The binder covers a mostly helical, strongly acidic surface on a putative HicB family RNase H-like nuclease from Alteromonadales. Glutamates and aspartates line this patch, with tyrosines and a short loop among them. The binder is a 125-residue nanobody, numbered sequentially along its chain rather than by an antibody scheme. All structures and binding effects described here are computed, not measured.

Target sequence: MKKILFAGLFLTLFSSVSYSEESQVELKQAPKEYVLAVLKTCQEYAVEDEIEKDELAKYLLSCVNDELESEDYFPIKVLPKI

Starting nanobody: QVQLVESGGGSVQAGGSLRLSCAASGYTRRLKVMGWFRQAPGKEREGVAALNILFDRTYYADSVKGRFTVSLDNAKNTVYLQMNSLKPEDTALYYCAAALRPSRYPFAEERYDYWGQGTQVTVSA

Computed backbone of the complex, before any changes:
Amino acid sequence: MKKILFAGLFLTLFSSVSYSEESQVELKQAPKEYVLAVLKTCQEYAVEDEIEKDELAKYLLSCVNDELESEDYFPIKVLPKI
Amino acid sequence: QVQLVESGGGSVQAGGSLRLSCAASGYTRRLKVMGWFRQAPGKEREGVAALNILFDRTYYADSVKGRFTVSLDNAKNTVYLQMNSLKPEDTALYYCAAALRPSRYPFAEERYDYWGQGTQVTVSA
């Protein structure tokens, strides 16, 4: 089941079901607060990495979904409004 | 985890060509940049070529522009460095590196998260 959230601020309870060679991890819907926190971190990375304005939306979506997938959350198609 | 394994190094005469390969394995989905670096004896490691996978951009050090080409075979998770018109000053240990974050600084080594062990290229006069 559970994964520990990161970037320090989120205390996530957590799980997963496991068996040998299981083809898929069971995914769950990320809480909106968590997605917004990840997005904020990704925006800080974009500034640090000097991502250009016309590349920003693609960068942020990729950054957020990488983190969501690492925590076994479904990816998102549209960035939430801040 | 990601592992990078370089191959294709060797010895050639000046003017010759070599193609280096870097096979990436493990959880490669998050990789956003693949780069080639080299270190000649007694010198600091330097960037040679890089491919930003997310934005489909290539970068080259001035010393190799027009002679070297970086490319990706996405199906094989393999990055190549085609090296043409080789010179003795291209002699170095060549490293493949990969990064989880794209950057405007394709040759900043601290931005790369994974490194291969290197493959030797020797170009004799």

## Variant 1: R30K

The binder's Arg30, in CDR1, rests against the target's Asp66. With lysine in its place, computed binding is about the same. Lys30 makes the same contact, and the starting design remains the best so far.

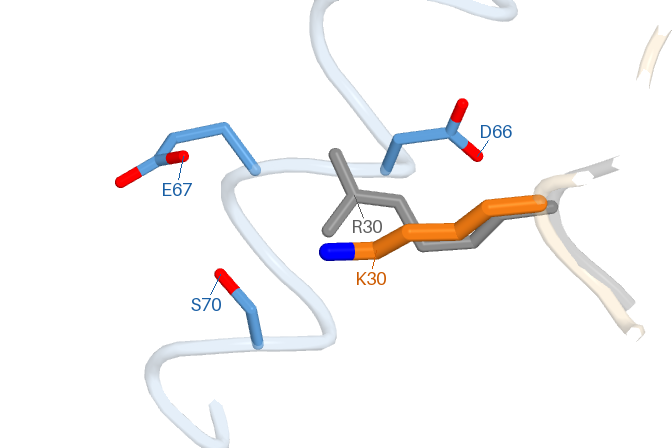
R30K near the target's Asp66, Glu67 and Ser70, with the old side chain gray, the new one orange and target residues blue. Dashes in these pictures mark polar contacts in a single prediction; the text goes by what most predictions agree on, which may be fewer bonds.

## Variant 2: R30S

The same arginine beside the target's Asp66 becomes serine. Computed binding again holds level, and the change is not kept. Ser30 only grazes Asp66, suggesting that this contact contributes little in the starting design.

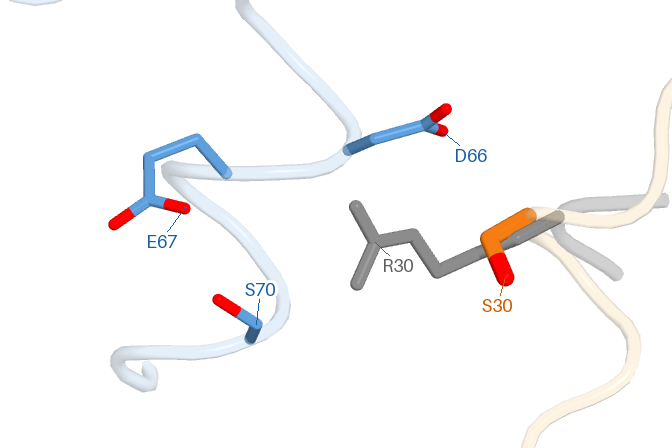
R30S with the target's Asp66, Glu67 and Ser70.

## Variant 3: Y27H

Histidine replaces CDR1's Tyr27, which just brushes the target's Glu69. There is no real shift in computed binding, so tyrosine stays. His27 makes no lasting contact, but there was probably little to lose.

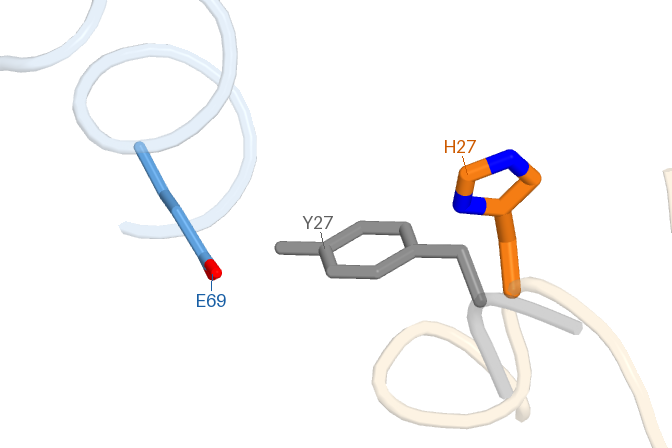
Y27H beside the target's Glu69.

## Variant 4: F55L and R101S

In CDR2, Phe55 lies against the target's Glu55 and Lys58. In CDR3, Arg101 leans on the target's Tyr45 and Asp49 and forms salt bridges with Glu48 and Asp49. When they become leucine and serine, respectively, computed binding goes down, and both changes are dropped. The variant cannot be placed reliably on the target. Lost charge pairing is a plausible cause, though the two changes cannot be separated.

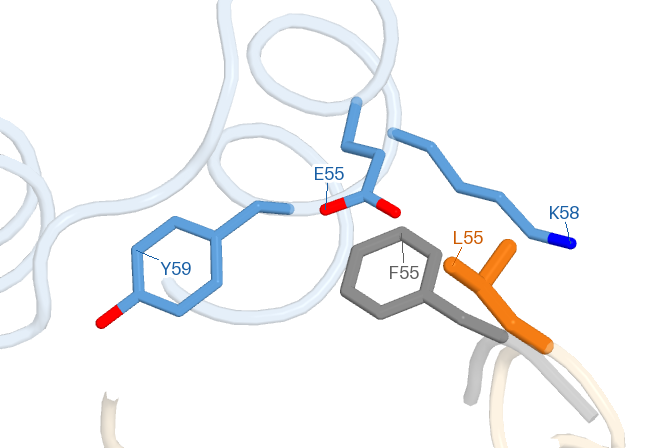
F55L, laid onto the earlier design's pose, with the target's Glu55, Lys58 and Tyr59.

## Variant 5: R101N

Here Arg101 alone changes, giving up its place among the target's Tyr45, Glu48 and Asp49 to asparagine. Computed binding goes down, and arginine stays. No dependable pose emerges. Asparagine is short and neutral, so it probably cannot bridge the acids while lying against the tyrosine ring.

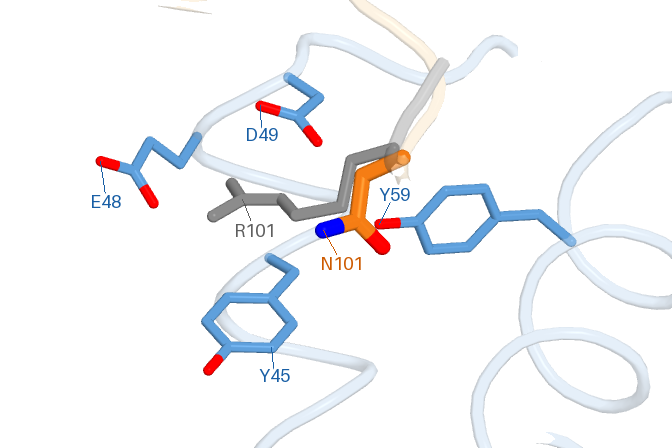
R101N, laid onto the earlier design's pose, with the target's Tyr45, Glu48, Asp49 and Tyr59.

## Variant 6: R111Q

CDR3's Arg111, a salt-bridge partner of the target's Asp49, becomes glutamine. Down goes computed binding, and the change is discarded. The binder's position is uncertain, but glutamine can hydrogen-bond while carrying no charge, which suggests that charge matters here.

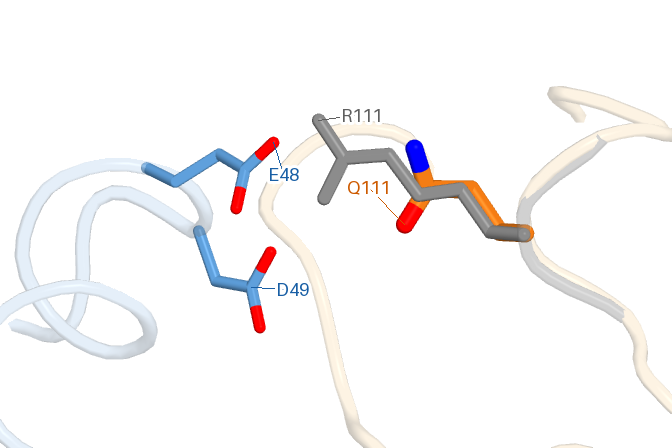
R111Q, laid onto the earlier design's pose, with the target's Glu48 and Asp49.

## Variant 7: Y105M

Tyr105 in CDR3 touches and hydrogen-bonds to Glu50 in the target's loop. With methionine there, computed binding goes up, making this the best design so far. Met105 has no persistent target contact, so the contacts do not explain the gain. A flexible side chain may let CDR3 settle more easily.

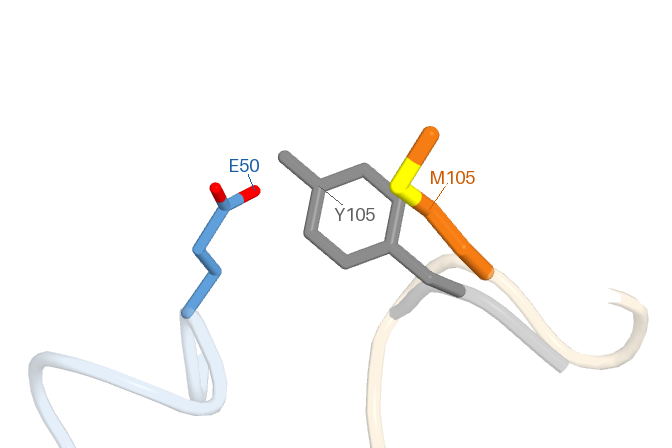
Y105M beside the target's Glu50.

## Variant 8: R101L

With Met105 in place, leucine replaces the binder's Arg101, which still engages the target's Tyr45, Glu48 and Asp49. Computed binding goes down sharply, and arginine is retained. No credible pose is found. Leucine offers packing but no charge, and likely sits poorly beside carboxylates.

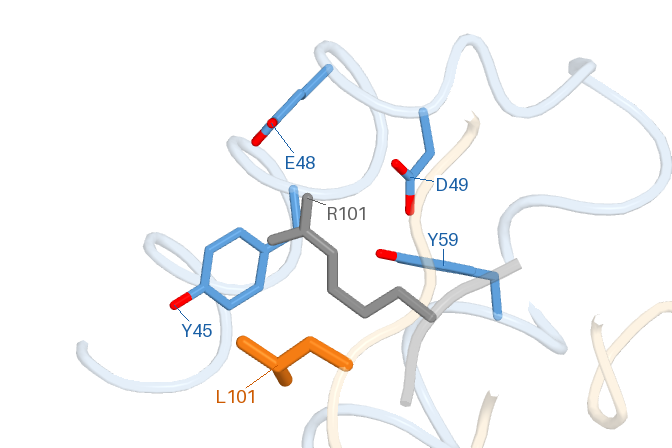
R101L with the target's Tyr45, Glu48, Asp49 and Tyr59.

## Variant 9: L54F

CDR2's Leu54 sits against the target's Lys58, Tyr59 and Ser62, with a backbone hydrogen bond to Lys58. Phenylalanine at this position sends computed binding up and joins Met105 in the best design so far.

Phe54 keeps the same partners. Elsewhere, the binder's Phe55 and Arg104 now reach the target's Ile51, and Arg104 pairs with Glu55, while the binder's Arg29 stops resting on Glu69. The larger ring may cover this stretch of helix better and subtly reseat the neighboring loops.

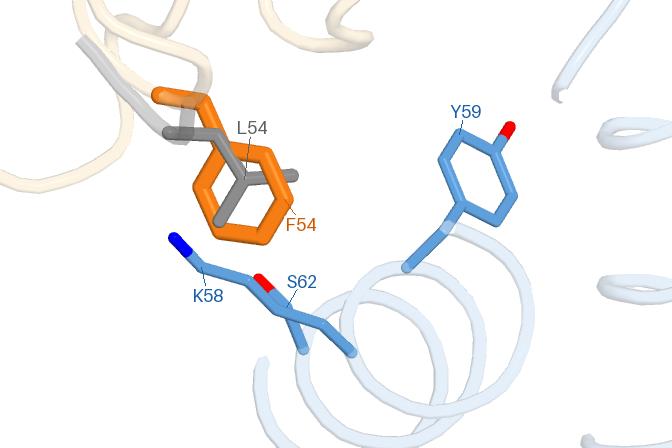
L54F against the target's Lys58, Tyr59 and Ser62.

## Variant 10: R104Y

The binder's Arg104 lies along the target's Glu50, Ile51 and Glu55, pairing with Glu55 and sharing a backbone-to-backbone hydrogen bond with Asp49. On changing it to tyrosine, computed binding goes far down, and the variant is set aside.

Tyr104 touches the target's Glu50, Ile51 and Glu52 and hydrogen-bonds to Glu55. However, the salt bridge and backbone bond are gone, and the binder's Arg101 no longer packs against Asp49. The rigid ring may push the CDR3 backbone out of register.

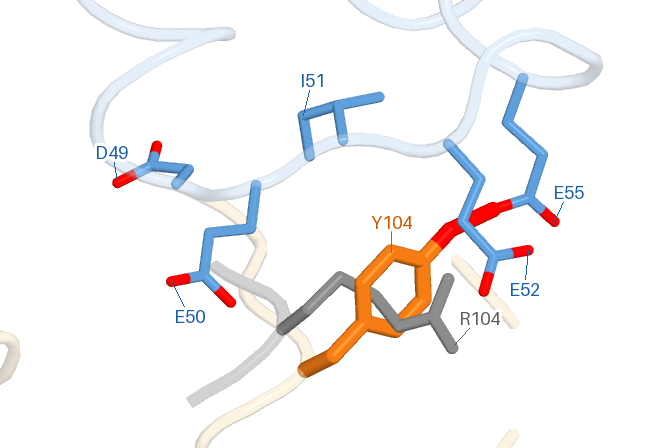
R104Y with the target's Asp49, Glu50, Ile51, Glu52 and Glu55.

## Variant 11: S103T

Ser103 in CDR3, tucked against the target's Asp49, becomes threonine. Computed binding goes down, so serine stays. Thr103 still touches Asp49, while the binder's Arg111 gains contact with the target's Glu48 and its Arg104 loses Ile51. The extra methyl group perhaps nudges a closely fitted loop.

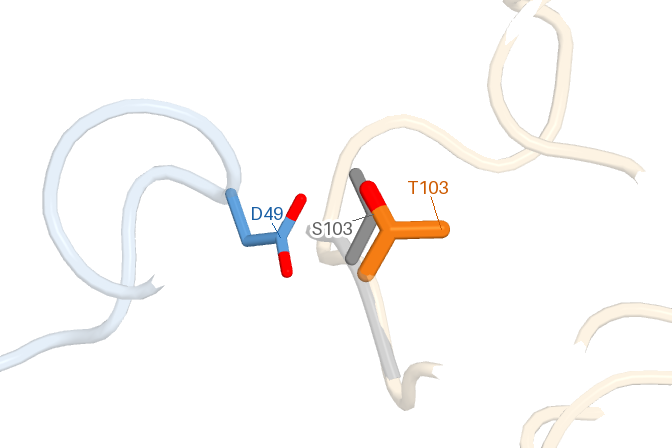
S103T beside the target's Asp49.

## Variant 12: R101H and R111K

Both of these binder arginines pair with the target's Asp49. Arg101 also engages Tyr45 and Glu48, and Arg111 hydrogen-bonds to the Glu48 backbone. With histidine at 101 and lysine at 111, computed binding goes down steeply, and neither is kept.

The pose is unresolved. Histidine is shorter and mostly neutral, and lysine lacks arginine's broad hydrogen-bonding head, so either or both could be responsible.

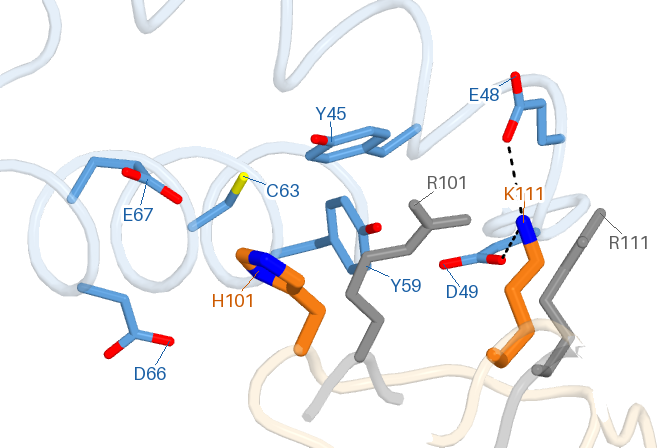
R101H and R111K with target residues including Tyr45, Glu48, Asp49 and Tyr59.

## Variant 13: R30S

Serine is tried again at binder position 30. In the best design so far, Arg30 touches the target's Asp66 and Ser70, hydrogen-bonds to the Asp66 backbone and pairs with Glu69. This time computed binding goes down, and arginine stays. Ser30 holds no steady contact. The once neutral change probably costs more because arginine now has more to do.

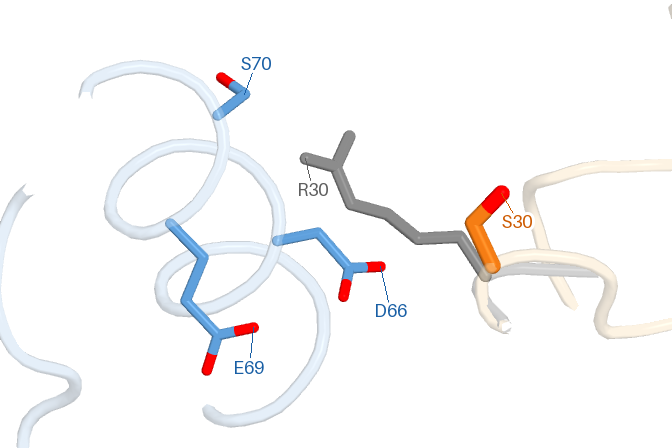
R30S with the target's Asp66, Glu69 and Ser70.

## Variant 14: P102E

Glutamate replaces CDR3's Pro102, which rests on the target's Tyr59. Computed binding goes a long way down, and proline is retained. The variant has no trustworthy pose. Likely causes are the loss of proline's shape and rigidity and the arrival of a negative charge at an acidic surface.

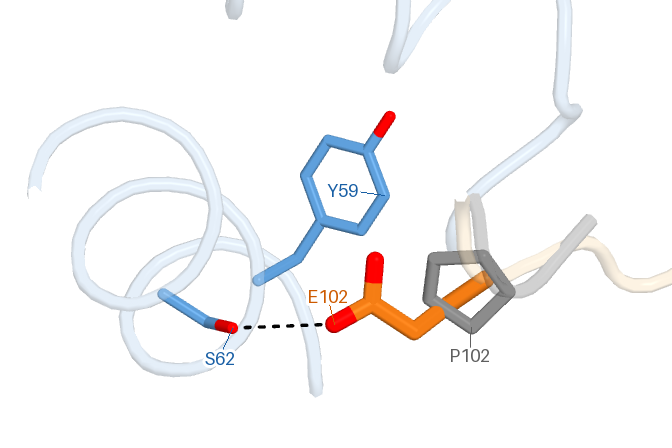
P102E with the target's Tyr59 and Ser62.

## Variant 15: R104N and P106Y

The binder's Arg104, which bonds to the target's Asp49 backbone and lies along Glu50, Ile51 and Glu55, becomes asparagine. Its Pro106, with no regular target contact, becomes tyrosine. Together they send computed binding up by a large margin, and both are carried forward.

Asn104 preserves the Asp49 backbone bond, touches Glu50, and hydrogen-bonds to the Glu50 backbone and to Glu55. The binder's Ser103 gains a hydrogen bond to Asp49, while Tyr106 makes no sustained contact. Meanwhile, the binder's Arg30 loses its bond to the Asp66 backbone, Phe54 leaves Tyr59, and Phe55 leaves Ile51.

A compact amide may suit the target's loop, and removing proline may free CDR3 to fit it. Neither change is tested alone, so the credit cannot be divided.

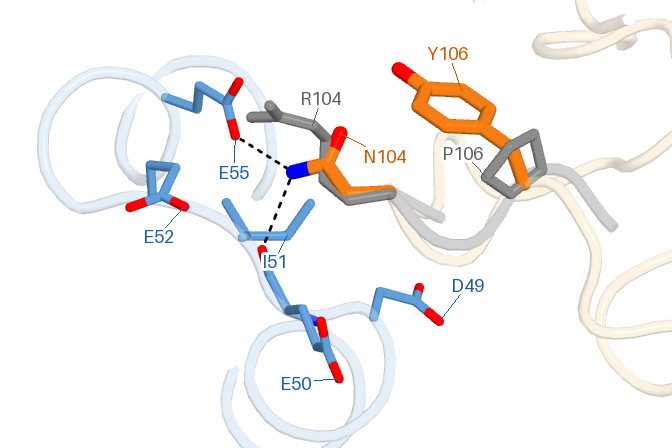
R104N and P106Y with the target's Asp49, Glu50, Ile51, Glu52 and Glu55.

## Variant 16: K32S and R111I

CDR1's Lys32 pairs with the target's Asp66, while the binder's Arg111 pairs with Asp49, touches Glu48 and bonds to its backbone. They become serine and isoleucine, respectively. Computed binding goes down heavily, and both changes are dropped. No reliable placement is found. Removing positive charges at both ends of the acidic patch is the likely cause, though Lys32's share is unknown.

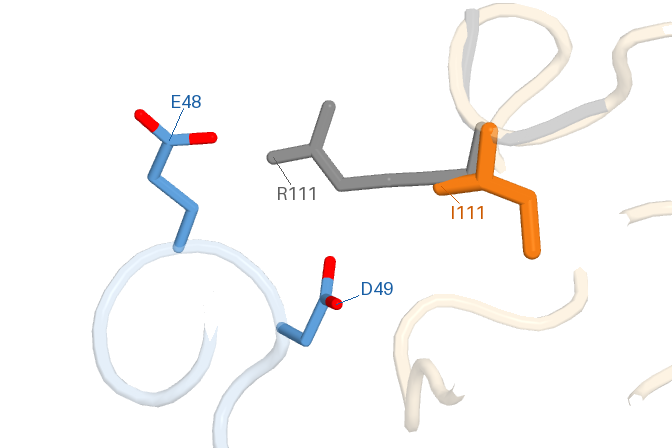
R111I, laid onto the earlier design's pose, with the target's Glu48 and Asp49.

## The resulting design

The overall best is variant 15, carrying L54F, R104N, Y105M and P106Y. Its computed binding is far above that of the start, and its interface is predicted with confidence.

Final nanobody: QVQLVESGGGSVQAGGSLRLSCAASGYTRRLKVMGWFRQAPGKEREGVAALNIFFDRTYYADSVKGRFTVSLDNAKNTVYLQMNSLKPEDTALYYCAAALRPSNMYFAEERYDYWGQGTQVTVSA

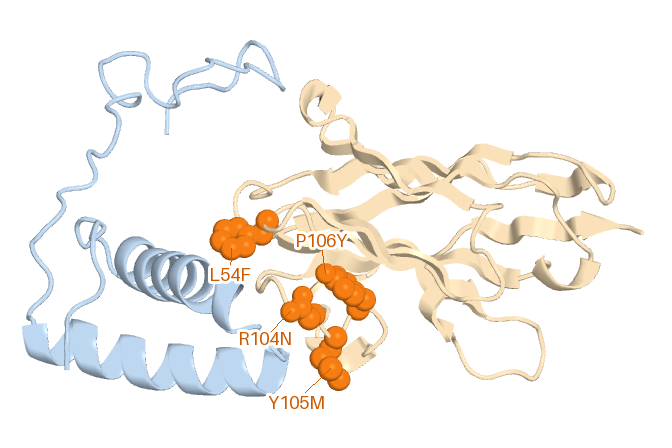
The final complex, with the target pale blue, the binder pale orange and side chains that differ from the start shown as orange spheres.

## What this target wants

The predictions favor arginines at binder positions 101 and 111, facing the target's Glu48 and Asp49. Every variant that alters either one lowers computed binding. Positive side chains also meet the other acids in the final model: the binder's Arg29 pairs with Glu69, Arg30 and Lys32 with Asp66, and Arg57 with Glu55. Of these, only Arg30 is tested alone, and its value depends on the surrounding design.

Near the target's loop, backbone fit appears to matter more than charge. The predictions favor small, polar Ser103, flexible Met105, and Asn104 together with Tyr106. Along the helix bearing the target's Lys58, Tyr59 and Ser62, they favor aromatic Phe54 and compact Pro102.

They argue against neutral replacements for Arg101 or Arg111, glutamate at 102, threonine at 103, tyrosine at 104, and shortening Arg30 once it is engaged.